Interviewer: The target is a bacterial nitrogenase-associated protein, or possibly one domain of it: MADVIFYEKPGCSGNARQKALLLASGHALQVRNLLAEPWSVSSLRPYFGETPVREWFNLAAPKVKSGEIDIDRITPQAALVMMIIDPILIRRPLMKVGGRCEAGFDPERIGAWIGLQPTEKRVSDACVRSEAAARRAESETKATPTAD

The starting design is a 77-residue minibinder: QRRRRRDARRELEALLAILRKLMKAPLSREQLERAIRAIREEMEEMEREGMDREERKLLEEIRAAIKRLQKAIRRRQ

Folding the sequences together gives this model.
């Protein structure tokens, strides 16, 4: 049983399923609004650890989908400033348990960390990221002549 | 570990570019003030790690850009 601080987008069905699983697994949740949090560099940075900057982003966010923010080239400092200005850019959920902070929801990692009941894979944020990545690739592809 | 040398100049140039965009963006006073605080936090950490002459010049440009942005925010009242 862990005391989890869980940052969500209110009304997000993915975050709702993740919260339900955490509660069913015996954890206590302190739910917070990721979009309204007065983030600072020092409060946000720990959630990303040693991961590459591109993995810090919500791939469905408009500025990421459009390419206005180039997540493959942006510096960590600029990424944090942009996320503080526009928190929809932040990968969801953010979770904190004690001194450990994580971004995203991978059931295998969360299970190894604090324990989870067996689950369907629809609670992971990986599916949303894969679909968003595929749509970016489609929008970047000019008409390639395909026979038939 | 940090790759301080080249990353520091690139980081400072990126912060200055953001400040220039913020002058034109339709952002709230609160969003702009948060951005300024975040940029100052980054600058303070870079200063603690030491700076060469070119990096200090960029830092001064960023400080000047922050002052201009703060004046513009006050005029928006």
């Amino acid at each position: 049983m862990a005391d989890v601080i869980f940052y969500e987008k209110p009304g997000c069905s993915g975050n709702a399923r993740q919260k339900a699983l955490l509660l069913a697994s015996g954890h206590a949740l302190q739910v917070r609004n990721l979009l309204a949090e007065p983030w600072s560099v020092s409060s946000l940075r720990p959630y990303f650890g040693e991961t590459p900057v591109r993995e810090w982003f919500n791939l469905a966010a408009p500025k990421v989908k459009s390419g206005e923010i180039d997540i493959d080239r942006i510096t960590p400092q600029a990424a944090l400033v942009m996320m503080i200005i526009d928190p929809i850019l932040i990968r969801r959920p953010l979770m904190k348990v004690g001194g450990r902070c994580e971004a995203g929801f991978d059931p295998e990692r969360i299970g190894a960390w604090i324990g989870l009941q067996p689950t369907e894979k629809r609670v992971s944020d990986a599916c949303v990221r894969s679909e968003a990545a595929a749509r970016r690739a489609e929008s970047e592809t000019k008409a390639t002549p395909t026979a038939d | 570990q940090r790759r301080r040398r080249r990353d520091a100049r690139r980081e400072l140039e990126a912060l200055l570019a953001i400040l220039r965009k913020l002058m034109k963006a339709p952002l709230s006073r609160e969003q702009l003030e948060r951005a300024i605080r975040a940029i100052r936090e980054e600058m303070e950490e870079m200063e603690r790690e030491g700076m060469d002459r070119e990096e200090r010049k960029l830092l001064e440009e960023i400080r000047a850009a922050i002052k201009r942005l703060q004046k513009a925010i006050r005029r928006r009242q």

Where does it sit?

Designer: Two binder helices lie against the target's stretch from Arg73 to Ile85 and its nearby Val41 and Ser42. All structures and outcomes here are computed predictions, with nothing measured in a lab.

Interviewer: With that as the baseline, what does A14I+R34W do?

Designer: Binder Ala14 rests on target Thr75, and binder Arg34 on target Ile84. The calculation strongly disfavors the pair and cannot place the binder reliably. Added bulk may be responsible, at either position.

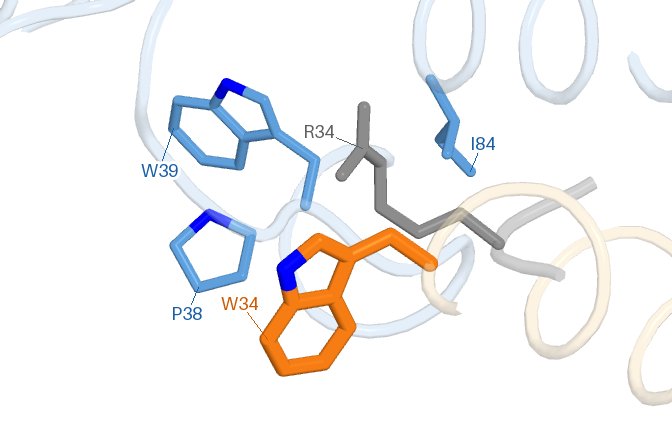
R34W is shown near target Pro38, Trp39 and Ile84, with the old side chain gray, the new one orange and target residues blue. The close-ups each come from a single predicted structure, whose polar contacts are dashed; the discussion ignores those that don't recur across predictions.

Interviewer: And Q31F+R34L?

Designer: This replaces binder Arg34 along with Gln31, which hydrogen-bonds to the target's Ile85 backbone. The design is heavily disfavored, and its placement is uncertain. Phenylalanine cannot make that bond, though either mutation could be responsible.

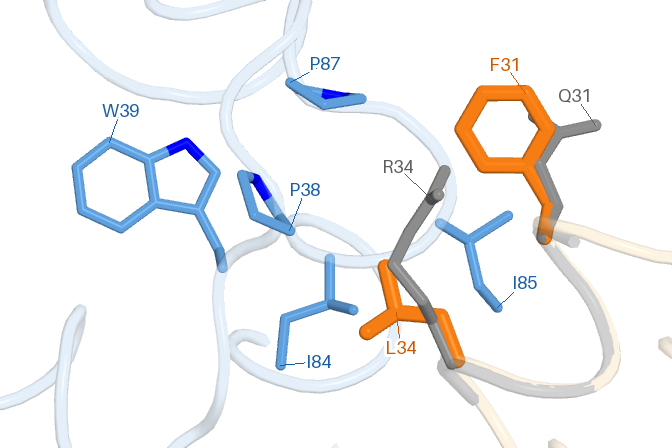
Q31F+R34L is overlaid on the earlier pose, near target Pro38, Trp39, Ile84 and Ile85.

Interviewer: What about I18M+A35V?

Designer: Binder Ile18 touches target Ala78 and Val81, while binder Ala35 meets target Ile85. The calculation disfavors this by a wide margin. No dependable arrangement emerges; perhaps this hydrophobic patch is sensitive to side-chain shape.

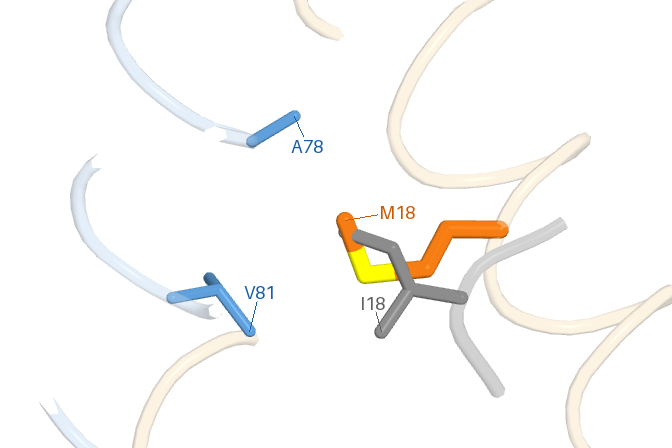
I18M appears beside target Ala78 and Val81.

Interviewer: How does E11M+L22Q fare?

Designer: Binder Glu11 hydrogen-bonds to target Gln77, and binder Leu22 grazes target Ile85. It is strongly disfavored. The binder shifts, with the methionine against target Val41, Gln77 and Val81, and the glutamine just reaching target Lys63. Some contacts form elsewhere, but binder Ile18 leaves target Ala78 and binder Ile39 leaves target Val81, which may outweigh them.

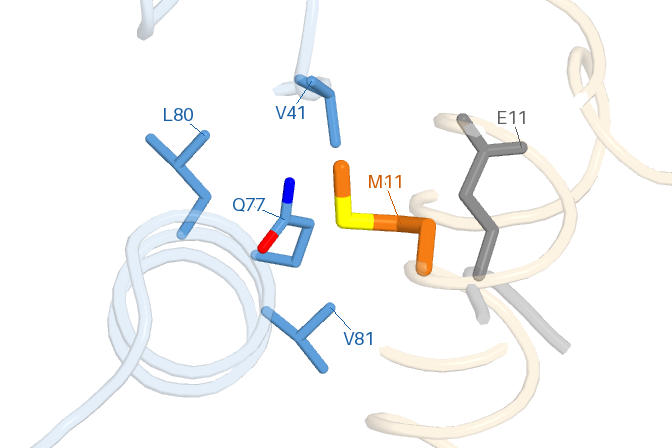
E11M is shown near target Val41, Gln77 and Val81, with the old binder overlaid on the new pose.

Interviewer: And R10K+R34L?

Designer: Binder Arg10 bonds to the target's Arg73 backbone and touches its Thr75, while binder Arg34 lies on target Ile84. The calculation sharply disfavors this too, giving no trustworthy pose. Every design replacing Arg34 shares that result, suggesting it matters, although it never changes alone.

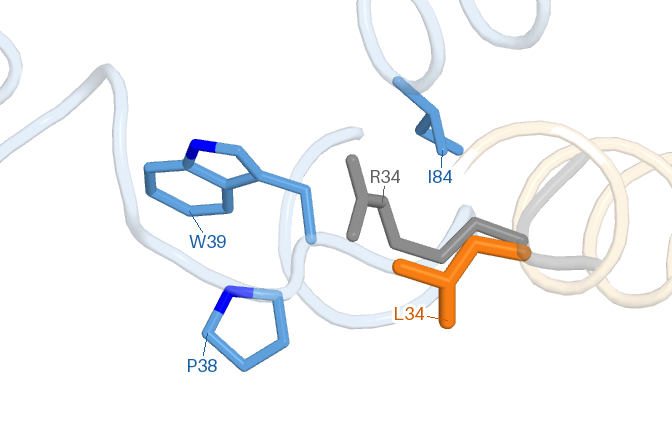
R34L is overlaid on the earlier pose, beside target Pro38, Trp39 and Ile84.

Interviewer: What happens with A14Y+L22W?

Designer: The old alanine touches target Thr75, and the leucine skims target Ile85. This design is disfavored. The tyrosine covers target Ile74, Thr75 and Ala78, and the tryptophan reaches target Val81 and Ile85. However, binder Ile18 loses target Val81 and binder Glu41 stops packing against target Val41, so the rings may displace useful contacts.

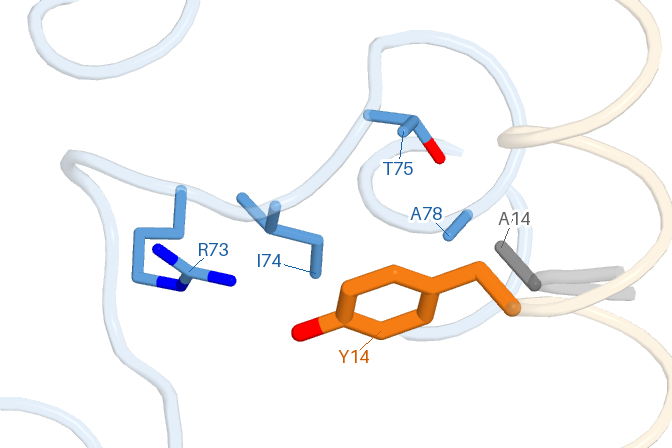
A14Y is drawn with target Arg73, Ile74, Thr75 and Ala78.

Interviewer: What about E11Q+E41D?

Designer: Binder Glu11 bonds to target Gln77; binder Glu41 lies against target Val41 and hydrogen-bonds to it and Ser42. The calculation strongly disfavors the pair. The glutamine keeps its predecessor's contacts, but the aspartate only brushes target Ser40. Being one carbon shorter, it probably lacks the reach.

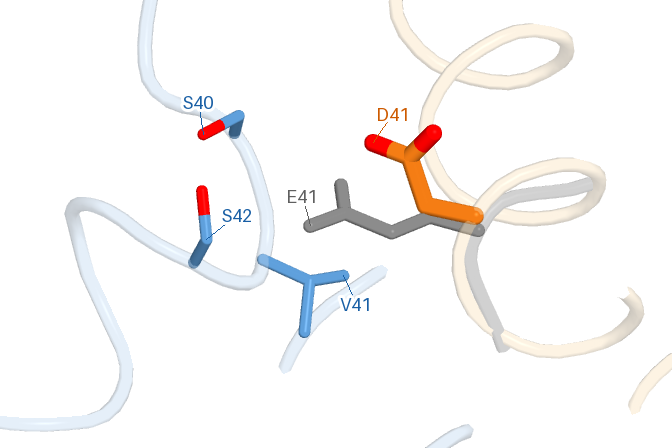
E41D appears near target Ser40, Val41 and Ser42.

Interviewer: And Q31Y+I39L?

Designer: Binder Gln31 bonds to the target's Ile85 backbone, and binder Ile39 sits on target Val81. This is heavily disfavored. Both replacements touch the same partners, but the hydrogen bond disappears. That loss or leucine's different branching could be the cost.

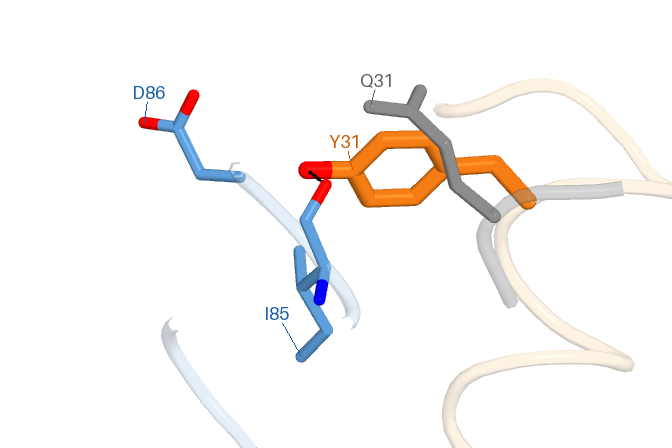
Q31Y is shown beside target Ile85 and Asp86.

Interviewer: How about D7Q+A14Q?

Designer: Binder Asp7 has no lasting target contact, and Ala14 touches only target Thr75. The calculation favors this design, which becomes the baseline. Binder Gln14 hydrogen-bonds to the target's Arg73 and Thr75 backbone and the Thr75 side chain, while touching its Ile74 and Ala78. Binder Ile18 also gains target Met82. An amide both donates and accepts hydrogen bonds, which suits an exposed loop. Since binder Gln7 still makes no steady contact, Gln14 is the likelier contributor, though it is not isolated.

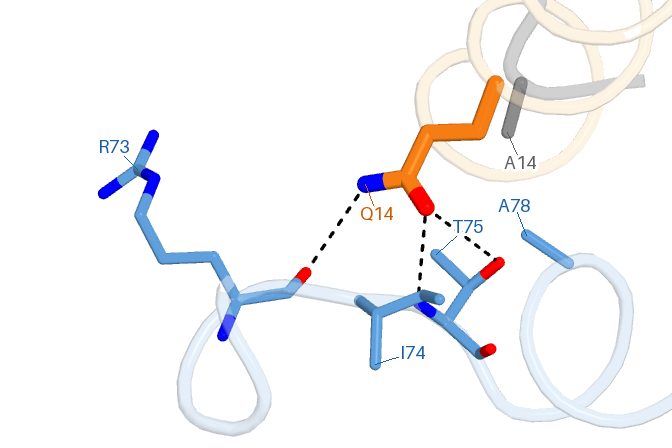
A14Q is drawn with target Arg73, Ile74, Thr75 and Ala78.

Interviewer: From there, what does Q14N+E41D do?

Designer: Binder Gln14 holds that loop, while binder Glu41 contacts target Val41 and Ser42. The pair is strongly disfavored, with no reliable placement. Both mutations keep the functional group but shorten the side chain, suggesting that reach matters.

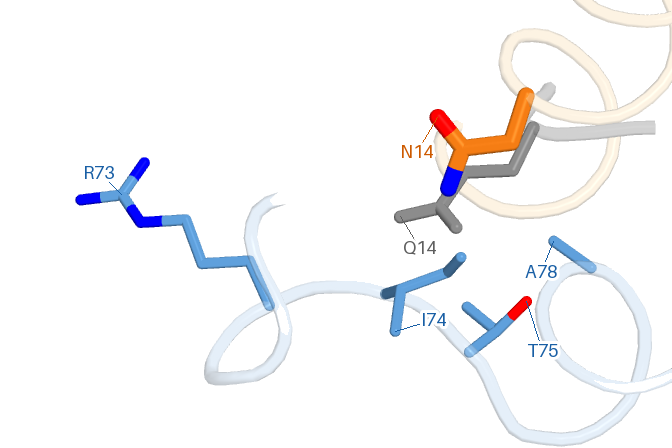
Q14N appears beside target Arg73, Ile74, Thr75 and Ala78.

Interviewer: And R10K+E42Q?

Designer: Binder Arg10 bonds to the target's Arg73 backbone, and binder Glu42 lies against target Val41 and Gln77. The calculation has no real preference, so the baseline stays. The lysine keeps target Thr75 but loses the bond; the glutamine keeps its packing and adds a bond to the target's Gln77 backbone. The effects may be small or may cancel.

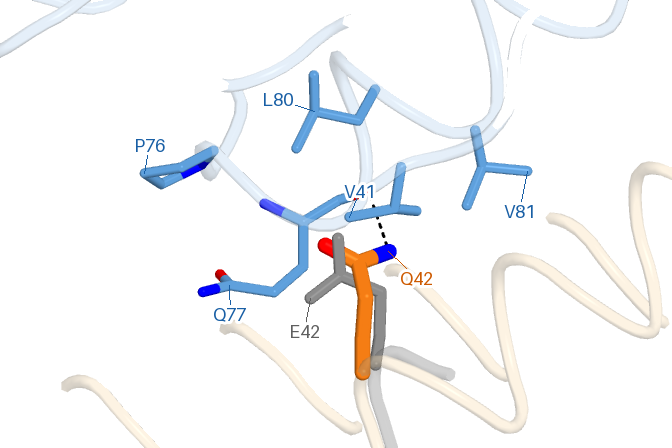
E42Q is shown with target Val41, Gln77 and their neighbors.

Interviewer: What about Q14K+E42L?

Designer: The old glutamine bonds to the target loop, and the glutamate touches target Val41 and Gln77. This is disfavored by the calculation. Leucine preserves those two contacts, but lysine merely rests on target Thr75, and binder Arg10 loses its backbone bond too. The lost loop bonds are a plausible cause.

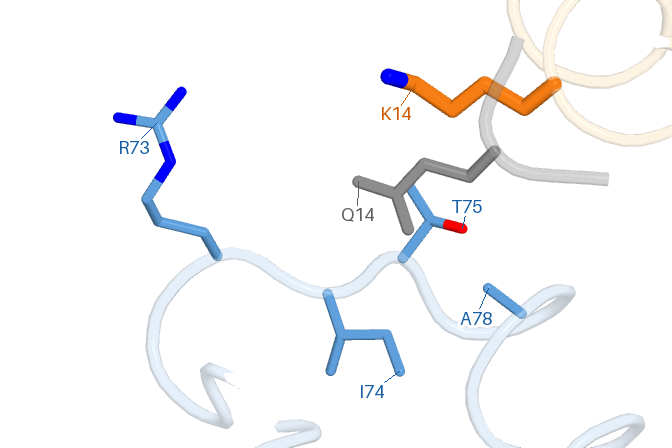
Q14K is drawn near target Arg73, Ile74, Thr75 and Ala78.

Interviewer: How does E11D+L15F fare?

Designer: Binder Glu11 and Leu15 both touch target Gln77, the glutamate also bonding to it. The calculation disfavors the change. Aspartate bonds to target Thr75 instead, and phenylalanine stays on target Gln77. On the other helix, binder Glu41 and Glu42 lose target Val41, which may explain the decline.

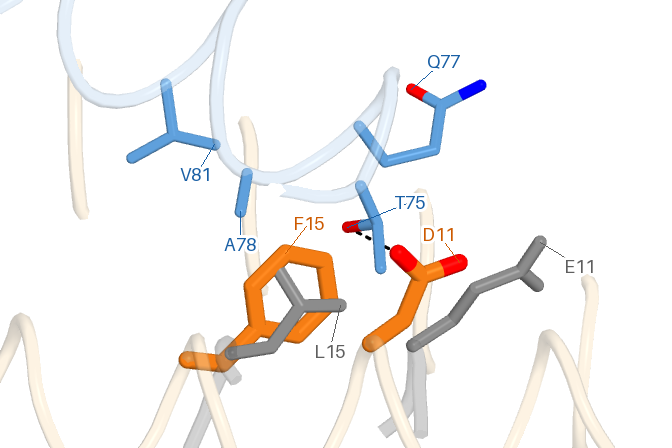
E11D+L15F appears with target Thr75, Gln77, Ala78 and Val81.

Interviewer: And L22R+E42N?

Designer: Binder Leu22 now rests on target Ile85, and binder Glu42 spans target Val41 and Gln77. This design is sharply disfavored. The arginine still touches target Ile85 but brings positive charge near target Lys63. The asparagine bonds to target Gln77, yet both it and binder Glu41 lose target Val41. Repulsion and lost packing may both contribute.

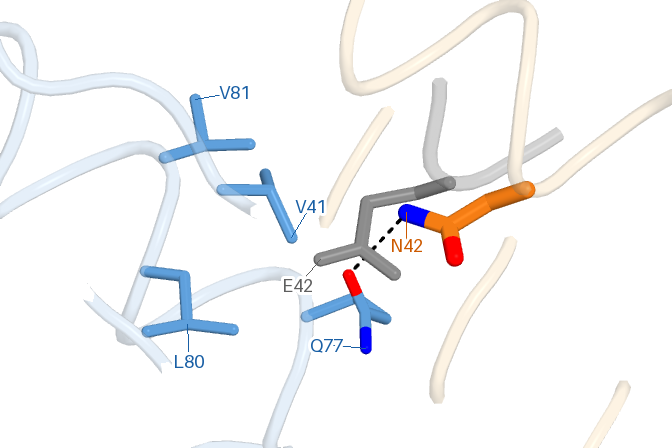
E42N is shown near target Val41, Gln77, Leu80 and Val81.

Interviewer: What does Q31F+I39V do?

Designer: In this baseline, binder Gln31 only grazes target Ile85, and binder Ile39 touches target Val81. The calculation strongly disfavors the pair. Valine keeps that contact, while phenylalanine hardly reaches target Ile84 and Ile85. Binder Leu27 loses target Ile85, and binder Glu41 its bond to target Ser42, so the helix may sit less snugly.

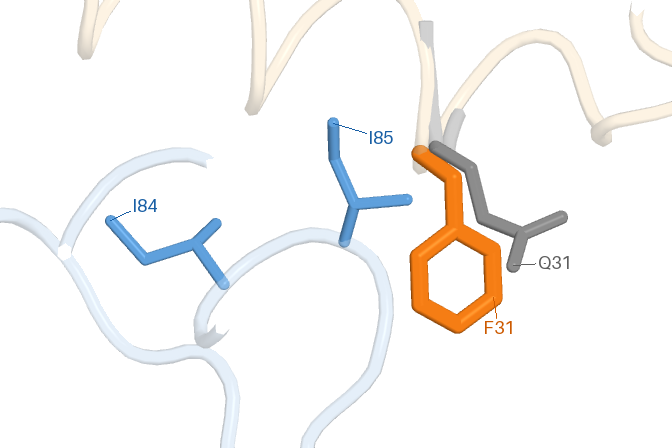
Q31F is drawn beside target Ile84 and Ile85.

Interviewer: How about E11A+E41K?

Designer: Binder Glu11 touches target Thr75 and bonds to Gln77; binder Glu41 touches target Val41 and bonds to the Ser42 backbone. The design is favored and becomes the baseline. Both hydrogen bonds go, but the packing remains, and binder Leu15 moves from target Gln77 to Val81. Those bonds appear dispensable. Leucine's more hydrophobic partner or the removal of negative charge may help, but neither mutation can be credited alone.

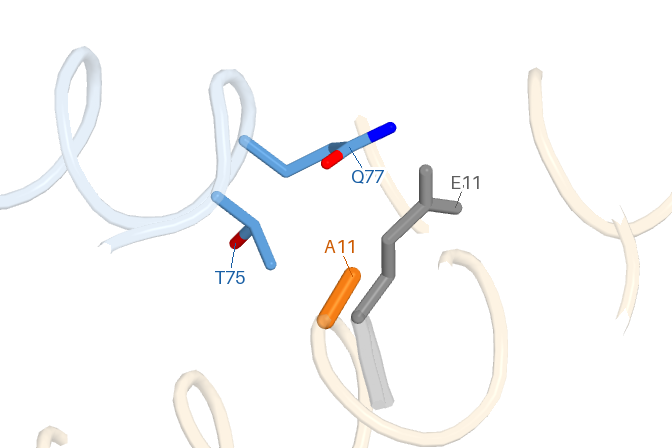
E11A appears next to target Thr75 and Gln77.

Interviewer: And S28T+K41T?

Designer: Binder Ser28, in the loop, has no steady target partner, and binder Lys41 touches target Val41. This is neither favored nor disfavored, and the baseline stays. Binder Thr28 gains no lasting contact, while binder Thr41 retains target Val41. That suggests the contact matters more than length or positive charge.

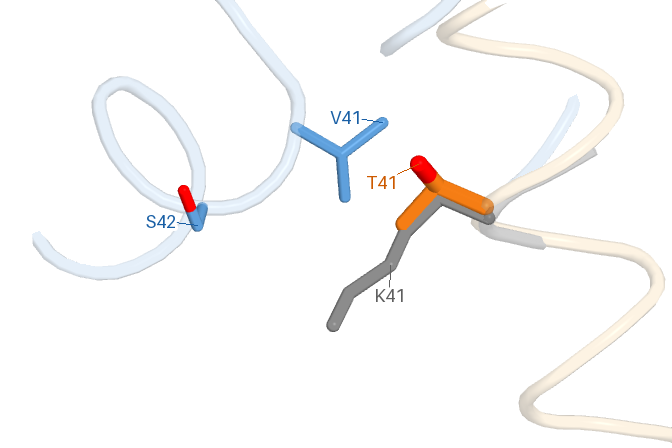
K41T is shown with target Val41 and Ser42.

Interviewer: What about R10A+L27Y?

Designer: Binder Arg10 contacts target Arg73 and Thr75, and binder Leu27 lies on target Ile85. The calculation rates it about level, so neither mutation is kept. Alanine loses the backbone bond and only skims target Thr75. Tyrosine keeps target Ile85 and bonds to target Lys63, while binder Gln31 regains its backbone bond. Gains may offset losses.

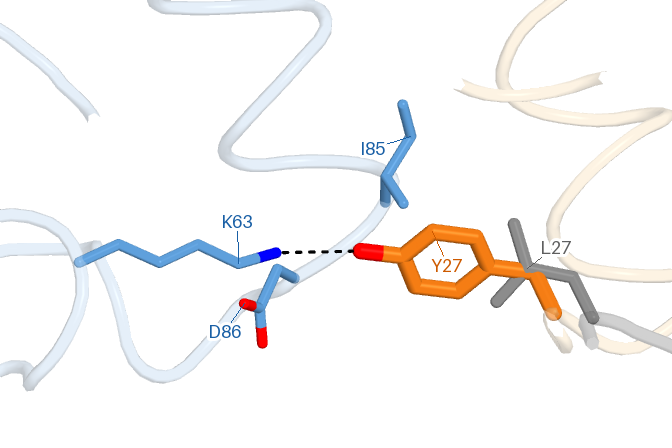
L27Y is drawn near target Lys63, Ile85 and Asp86.

Interviewer: Which design comes out best overall?

Designer: The one carrying D7Q+E11A+A14Q+E41K, which is strongly favored over the start and has a confidently predicted interface: QRRRRRQARRALEQLLAILRKLMKAPLSREQLERAIRAIRKEMEEMEREGMDREERKLLEEIRAAIKRLQKAIRRRQ

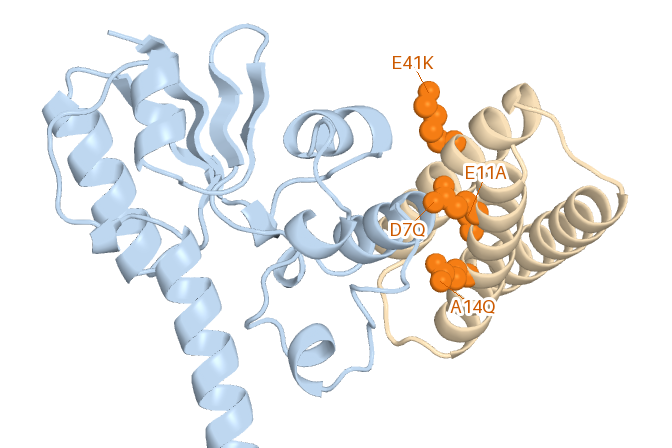
The final complex shows the target in pale blue and the binder in pale orange, with side chains that differ from the start as orange spheres.

Interviewer: So what does this target want from a binder?

Designer: The predictions favor glutamine at binder position 14, bonding to the target's Arg73 to Thr75 loop, with binder Arg10 and a small Ala11 nearby. They favor aliphatic side chains over the target's Ala78, Val81, Met82 and Ile85, supplied by binder Leu15, Ile18, Leu22, Leu27, Ala35 and Ile39. Binder Arg34 is best kept against target Pro38 and Ile84, and binder Met46 lies on target Gln77. Contact with target Val41 seems worth preserving, through lysine or threonine at binder position 41 and glutamate or glutamine at 42.

They disfavor designs with aspartate at binder position 41, aromatic rings at 31, substitutes for glutamine at 14, reshaped side chains at 18, 35 or 39, or positive charge near target Lys63. Because the mutations come in pairs, each of these single-position preferences remains an inference.